The target is a bacterial DUF721 domain-containing protein: MSFQTLKKTLLTSSLITKHGLRKQIEAAVVVEEAQKTLAKVCDDAVAERVRAHSVRAGILVYVTASSPAASEVRARAGEIVRHLAKVLGTTVVKTIIVRIS

The starting design is a 63-residue minibinder: SKEEDKEFIKELKKFLKMAIKEYNKAKKGKDPFKARTARAIINILRKYLQAMLEKEKKEAEAQ

Predicted starting complex, target first:
């Protein structure tokens, strides 16, 4: 059993969907993929300074204390969205917001 | 129904066992993002399982 199989099994379960857990599990999976996408689309330095925080209603929030890192993520937001759509097999994330904390 | 509740409990236990296994693999493999995600899934499943078991207990006591 792989981590990918776990994610797929949970997100396709009729019982998970019927009892309203799908959205919570999906959000956790999307946040994990969003974090991995920073290293792939941007670089490791950005990924060290930026955290994938949450997703709601198609909006993915990244948080960072670094203004240069925030600028880099914003500049590549379209690439991040496209990469996530490819990896997830669906367009769950439509918009990226980067908050400086 | 009681039959649907029992099936949901069984599936929650199955998924929880799977998620714990993946969490342990991710920790052993030093993959902190996978481990964080598996833990989040565990927490969600555990909360619902506990709620369902409590519901089942209360229904049994009421009969």

The site is mostly helical. The binder's first helix runs along the target from Met1 to Leu21, covering hydrophobic residues such as Phe3, Leu6 and Leu10. Its second helix shares target Phe3 and Leu10 and reaches on to Gln24, Ile25, Glu32 and Gln35. All structures and outcomes here are computed, and none has been tested experimentally. Mutations are always in the binder, and each mutant is built on and compared with the baseline, the best design so far.

The first mutant combines E4D, E22L and K34I. Binder Glu4 forms a salt bridge with target Lys18, while binder Glu22 and Lys34 both touch target Phe3, with Glu22 hydrogen-bonding to its backbone. The mutant comes out far behind in the prediction. It has no reliable pose, so contacts cannot identify the cause.

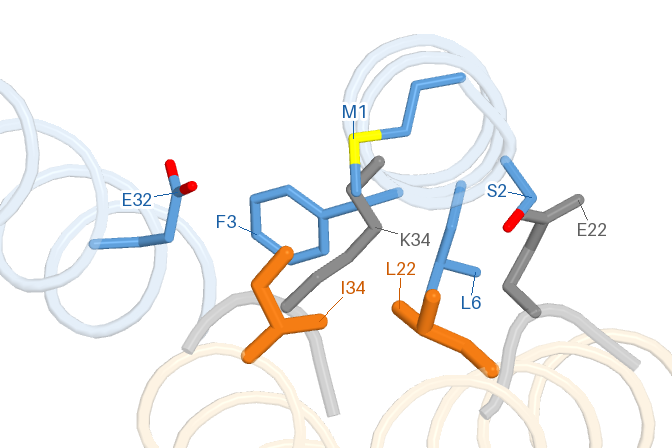
E22L and K34I, with old side chains in gray, new ones in orange, and target residues including Phe3, Leu6 and Glu32 in blue. In every panel, a dashed line is a polar contact in that particular model; a bond that most other predictions lack is treated as absent in the text.

F15Y and K27V change binder Phe15, which lies against target Thr9, Leu10, Ser13 and Ile16, and binder Lys27, which has no stable target contact. The pair is predicted to be helpful and is kept. Tyr15 preserves the ring's packing and adds a hydrogen bond to target Ser13. That is the likelier source of the gain, since Val27 stays off the interface, though neither mutation is tested alone.

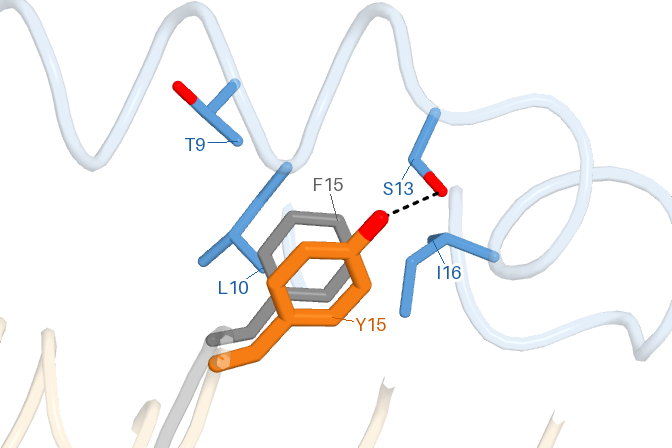
F15Y beside target Thr9, Leu10, Ser13 and Ile16.

Y15T, E22M and T37Y replace that tyrosine, the backbone-bonding Glu22, and binder Thr37, which rests on target Phe3 and Glu32. The prediction puts this mutant far behind. No dependable pose emerges, and a lost ring, lost hydrogen bonds or added bulk could each contribute.

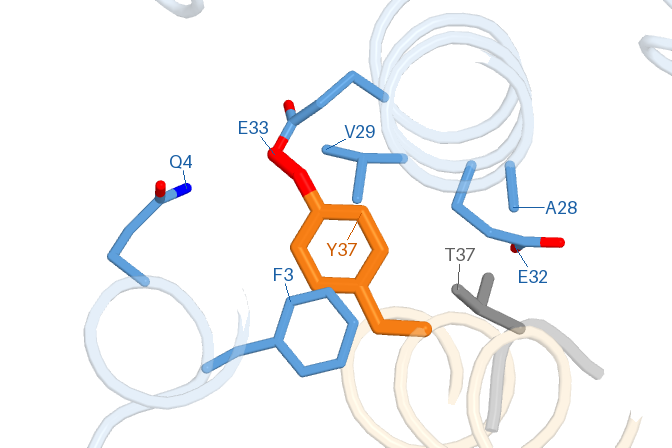
T37Y near target Phe3, Ala28 and Glu32.

In E7K, E22R and A38H, Glu22 changes along with binder Glu7 and Ala38, which only graze target Leu15 and Phe3, respectively. The set is predicted to be very harmful, and the binder cannot be placed with confidence. One possible reason is that arginine cannot accept a backbone hydrogen bond as glutamate can.

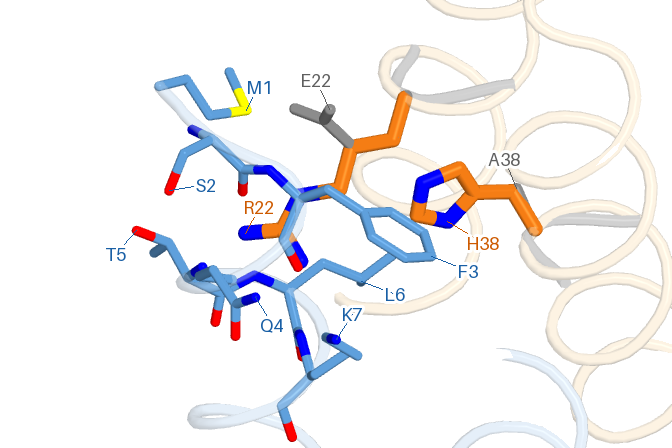
E22R and A38H, overlaid on the earlier pose, near target Ser2, Phe3 and Leu6.

R36Y replaces an arginine that hydrogen-bonds to target Gln35 and the Ala52 backbone while lying against target Arg51. The mutant comes out behind in the prediction. Tyr36 merely brushes Arg51, which suggests that the arginine's hydrogen bonds outweigh the cost of a nearby positive charge.

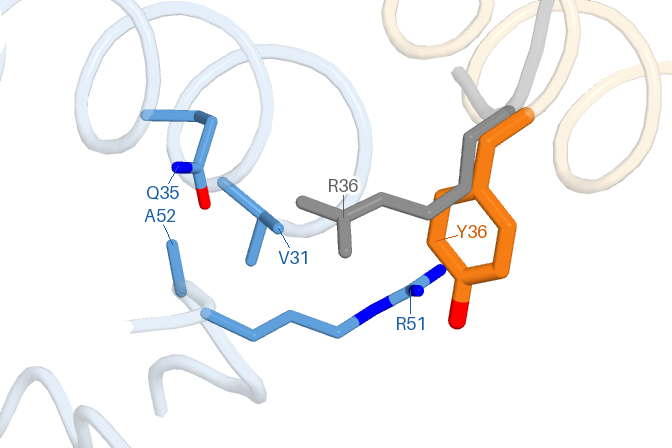
R36Y with target Gln35, Arg51 and Ala52.

The next mutant carries L12Y, E22L, T37I and Y48H. Binder Glu22 and Thr37 flank target Phe3, binder Leu12 skims target Leu21, and binder Tyr48 hydrogen-bonds to target Gln24. Together the mutations are predicted to be harmful. Tyr12 and His48 both bond to target His19, and Leu22 and Ile37 still touch Phe3. These contacts may not repay the loss of the Phe3 backbone bond and the salt bridge to target Lys18.

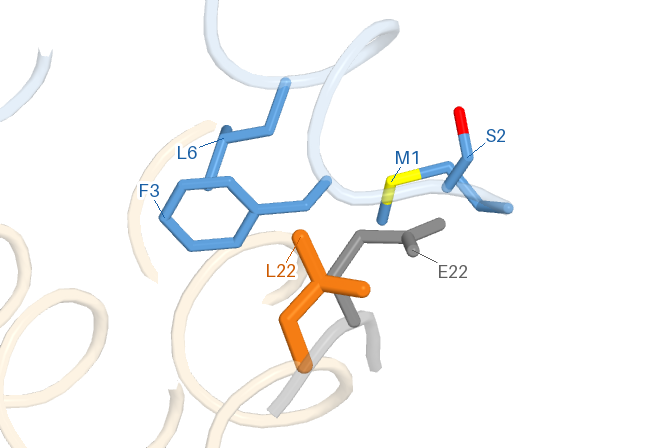
E22L against target Met1, Ser2, Phe3 and Leu6.

M18L alters a methionine lying across target Leu6 and Thr9. In the prediction, it falls behind the baseline. Leu18 touches only target Met1, and binder Tyr15 loses its bond to target Ser13, so the cost may come partly from unsettling a neighbor.

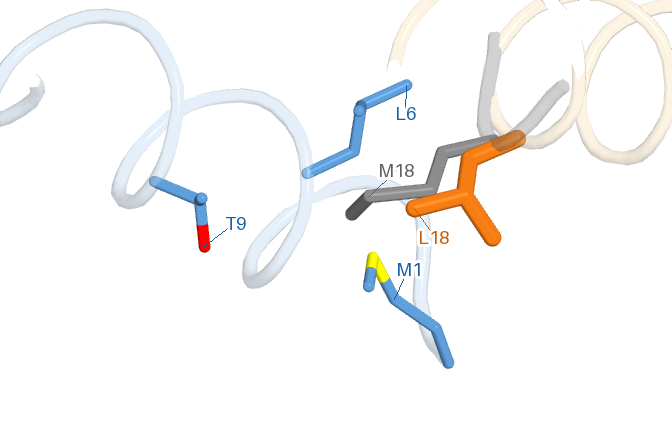
M18L with target Met1, Leu6 and Thr9.

F8T puts a small polar residue in place of a ring that contacts target Leu15, His19 and Leu21. It comes out ahead in the prediction and joins the baseline. Thr8 still touches Leu15 and His19, binder Leu12 settles onto Leu15, and binder Tyr48 switches its hydrogen bond from target Gln24 to His19. The salt bridge to target Lys18 is lost, but removing the ring may let neighboring side chains fit better.

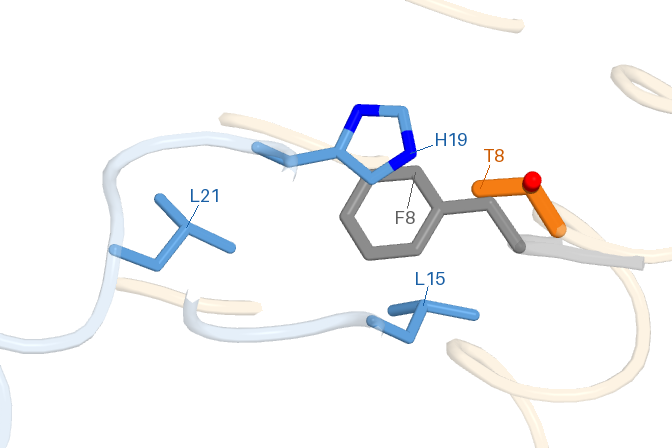
F8T beside target Leu15, His19 and Leu21.

K25Y and K34Y replace lysines that, respectively, bond to the target Met1 backbone and lean on target Phe3. The predicted effect is harmful. Tyr34 keeps Phe3 and gains a hydrogen bond to target Gln4, but Tyr25 makes no lasting contact, and that loss may matter more.

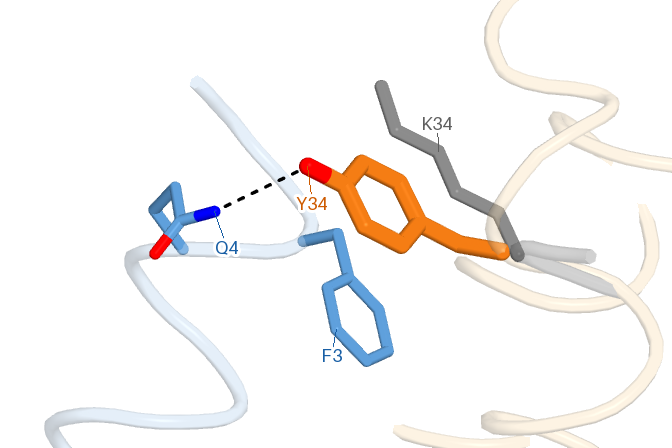
K34Y near target Phe3 and Gln4, with the old binder overlaid on the new pose.

A38M lengthens a residue that scarcely reaches target Phe3. It is predicted to be harmless but no better, and is not kept. Met38 contacts target Phe3 and Leu6, while the binder's first helix gives up packing on target Leu6 and Thr9, apparently an even trade.

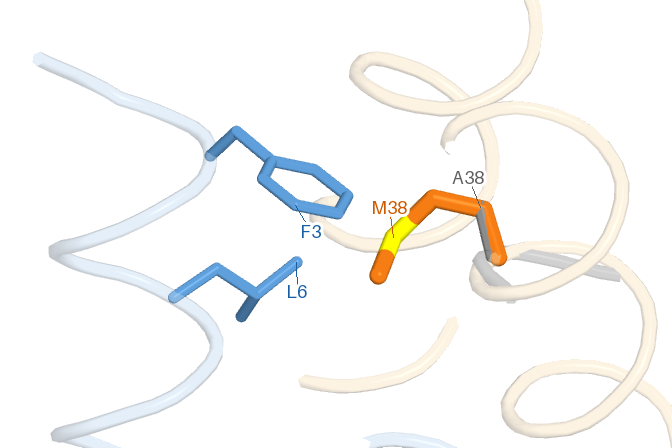
A38M with target Phe3 and Leu6.

F33D, K34T and T37A shrink a patch on the second helix, where Phe33 meets target Gln35, Lys34 meets target Phe3, and Thr37 meets target Phe3, Ala28 and Glu32. The prediction places this mutant ahead, and all three mutations carry forward. Asp33 and Ala37 retain most of the old contacts, Thr34 hydrogen-bonds to target Lys36, and binder Ile41 now reaches target Phe3 and Ile25. Smaller side chains may together let the helix sit closer.

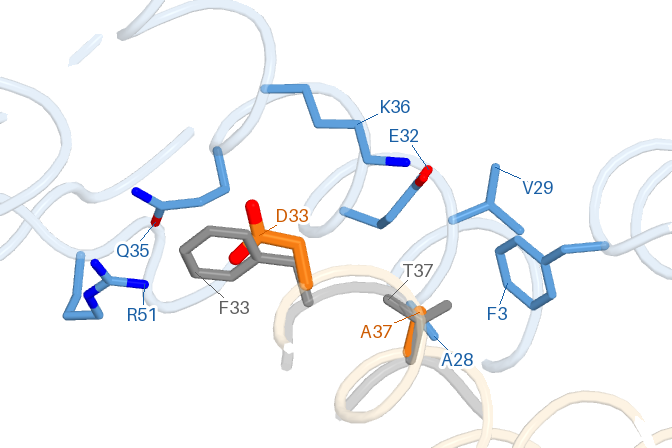
T37A and F33D near target Phe3, Glu32, Gln35 and Lys36.

E11R, A37K, A38F and I44V alter the glutamate on target Leu15, the alanines by target Phe3, and the isoleucine on target Gln24 and Ile25. This mutant lands far behind in the prediction, without a trustworthy pose. Crowding around Phe3 is plausible, but there are no contacts to confirm it.

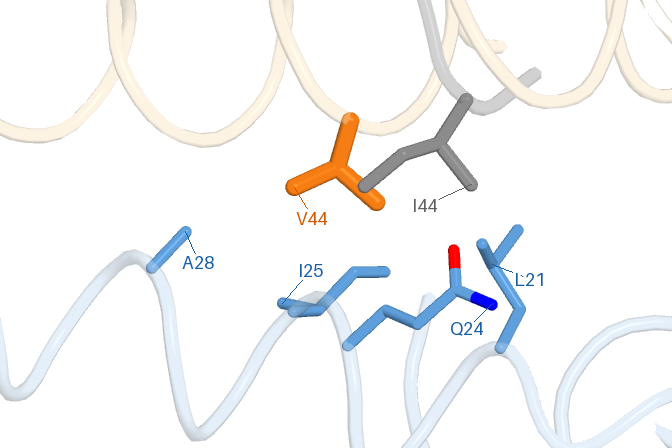
I44V with target Leu21, Gln24, Ile25 and Ala28.

Y15L and E22I put aliphatic side chains where the binder hydrogen-bonds to target Ser13 and the Phe3 backbone. The pair is predicted to be very harmful. Leu15 retains only target Leu10 and Ile16, Ile22 packs without bonding, and binder Lys25 releases target Met1. Hydrophobic contact seems a poor substitute for these polar interactions.

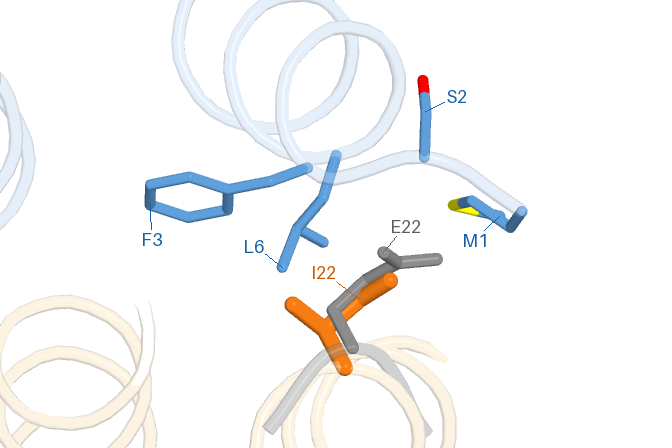
E22I beside target Met1, Ser2, Phe3 and Leu6.

Y15F, A37V, A40L and Y48F remove the hydroxyls that bond to target Ser13 and His19, and enlarge alanines near target Phe3 and Ala28. The result trails far behind in the prediction. Both rings keep their packing, and Val37 and Leu40 contact Ala28. The missing hydrogen bonds are a likely cause, although added bulk could share the blame.

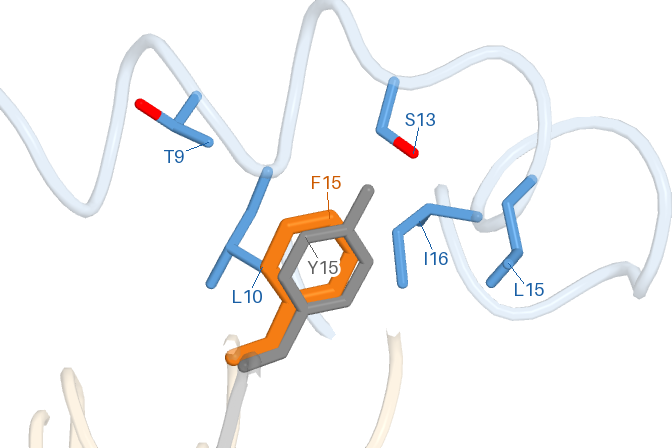
Y15F among target Thr9, Leu10, Ser13 and Ile16.

A19V, K25I, A38Y and I44F change alanines at the edge of target Leu6 and Phe3, the lysine bonded to target Met1, and the isoleucine on target Gln24 and Ile25. The predicted harm is large. Tyr38 bonds to the target Lys7 backbone and Phe44 adds target Leu21, but the pose moves, the Met1 bond disappears, and binder Met18 leaves target Leu6 and Thr9. The larger rings may push the binder out of register.

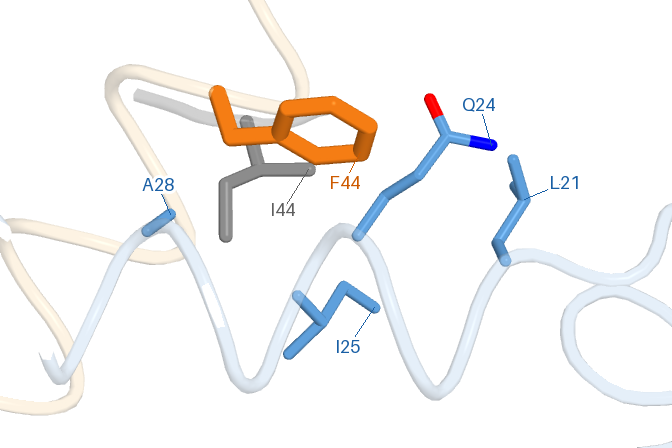
I44F near target Leu21, Gln24 and Ile25, with the old binder overlaid on the new pose.

E22D shortens the glutamate that touches target Ser2, Phe3 and Leu6 and bonds to the Phe3 backbone. The mutant comes out level in the prediction, so Glu22 stays. Asp22 keeps the packing and bonds to Ser2 instead, which may compensate even though binder Lys25 loses its bond to target Met1.

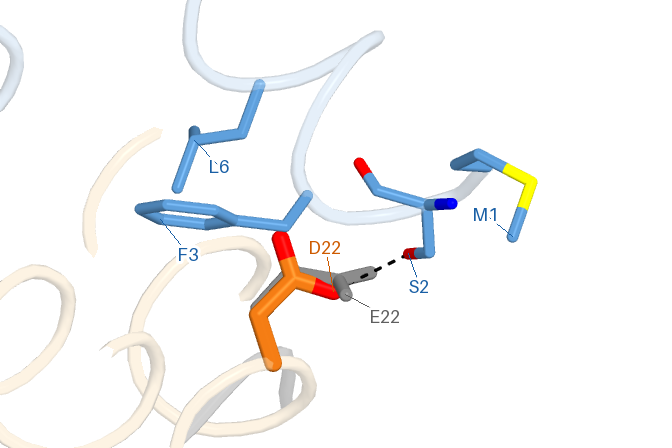
E22D with target Met1, Ser2, Phe3 and Leu6.

D5T, M18Q, A19T and Y48E come together. Binder Asp5 has no regular target partner, Met18 lies on target Leu6 and Thr9, Ala19 just reaches Leu6, and Tyr48 bonds to target His19. This mutant comes out ahead in the prediction and becomes the baseline. Thr5 stays off the interface, Gln18 turns to target Met1, and Thr19 takes up Leu6, perhaps covering for the methionine. Glu48 keeps the His19 bond, while binder Thr34, Ile44 and Met52 gain contacts with target Glu32, Leu21 and His19, respectively. No single mutation can be credited.

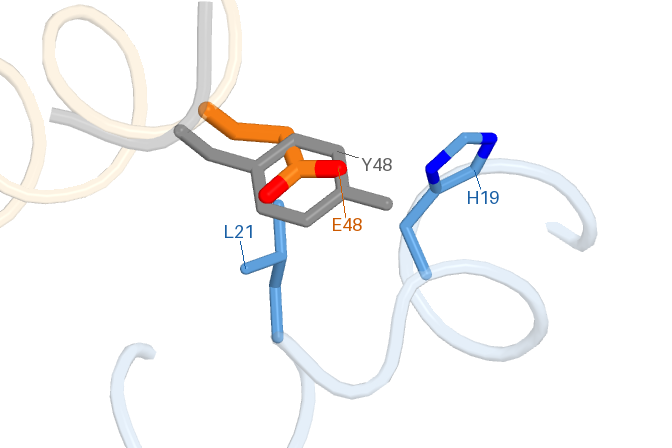
Y48E beside target His19 and Leu21.

That mutant is the best design overall, far ahead of the start in the prediction and with a confidently modelled interface. It carries D5T, F8T, F15Y, M18Q, A19T, K27V, F33D, K34T, T37A and Y48E: SKEETKETIKELKKYLKQTIKEYNKAVKGKDPDTARAARAIINILRKELQAMLEKEKKEAEAQ

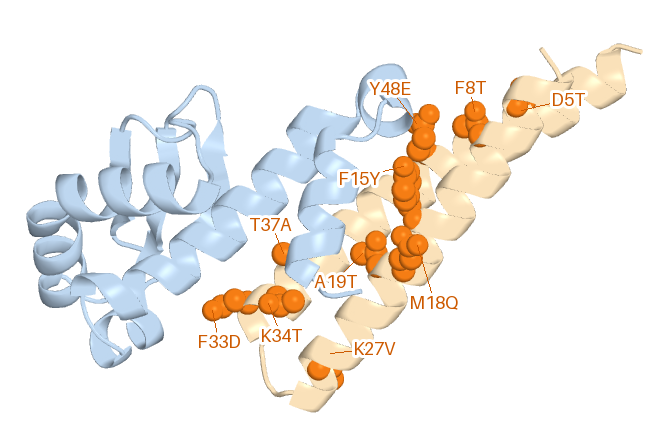
The final complex, with the target in pale blue, the binder in pale orange, and side chains that differ from the start as orange spheres.

Against this target, the predictions favor a hydrophobic center bordered by hydrogen bonds. Binder Ile41 and Ile44 cover target Phe3, Leu10, Leu21 and Ile25. Around them, the favored choices are tyrosine at 15 for target Ser13, glutamate or aspartate at 22 and lysine at 25 for the start of the target chain, arginine at 36 for the target Ala52 backbone, and a hydrogen-bonding residue at 48 for target His19. Small side chains suit binder positions 8, 34 and 37, and threonine at 19 maintains contact with target Leu6.

The predictions disfavor leucine at 18 and tyrosine at 36, each tested alone. On the less direct evidence of combined mutations, they also disfavor purely hydrophobic residues at 15 and 22, bulk at 37, and rings at 38, where flexible methionine is tolerated. Extra packing bought at the cost of the bordering hydrogen bonds repeatedly comes out behind.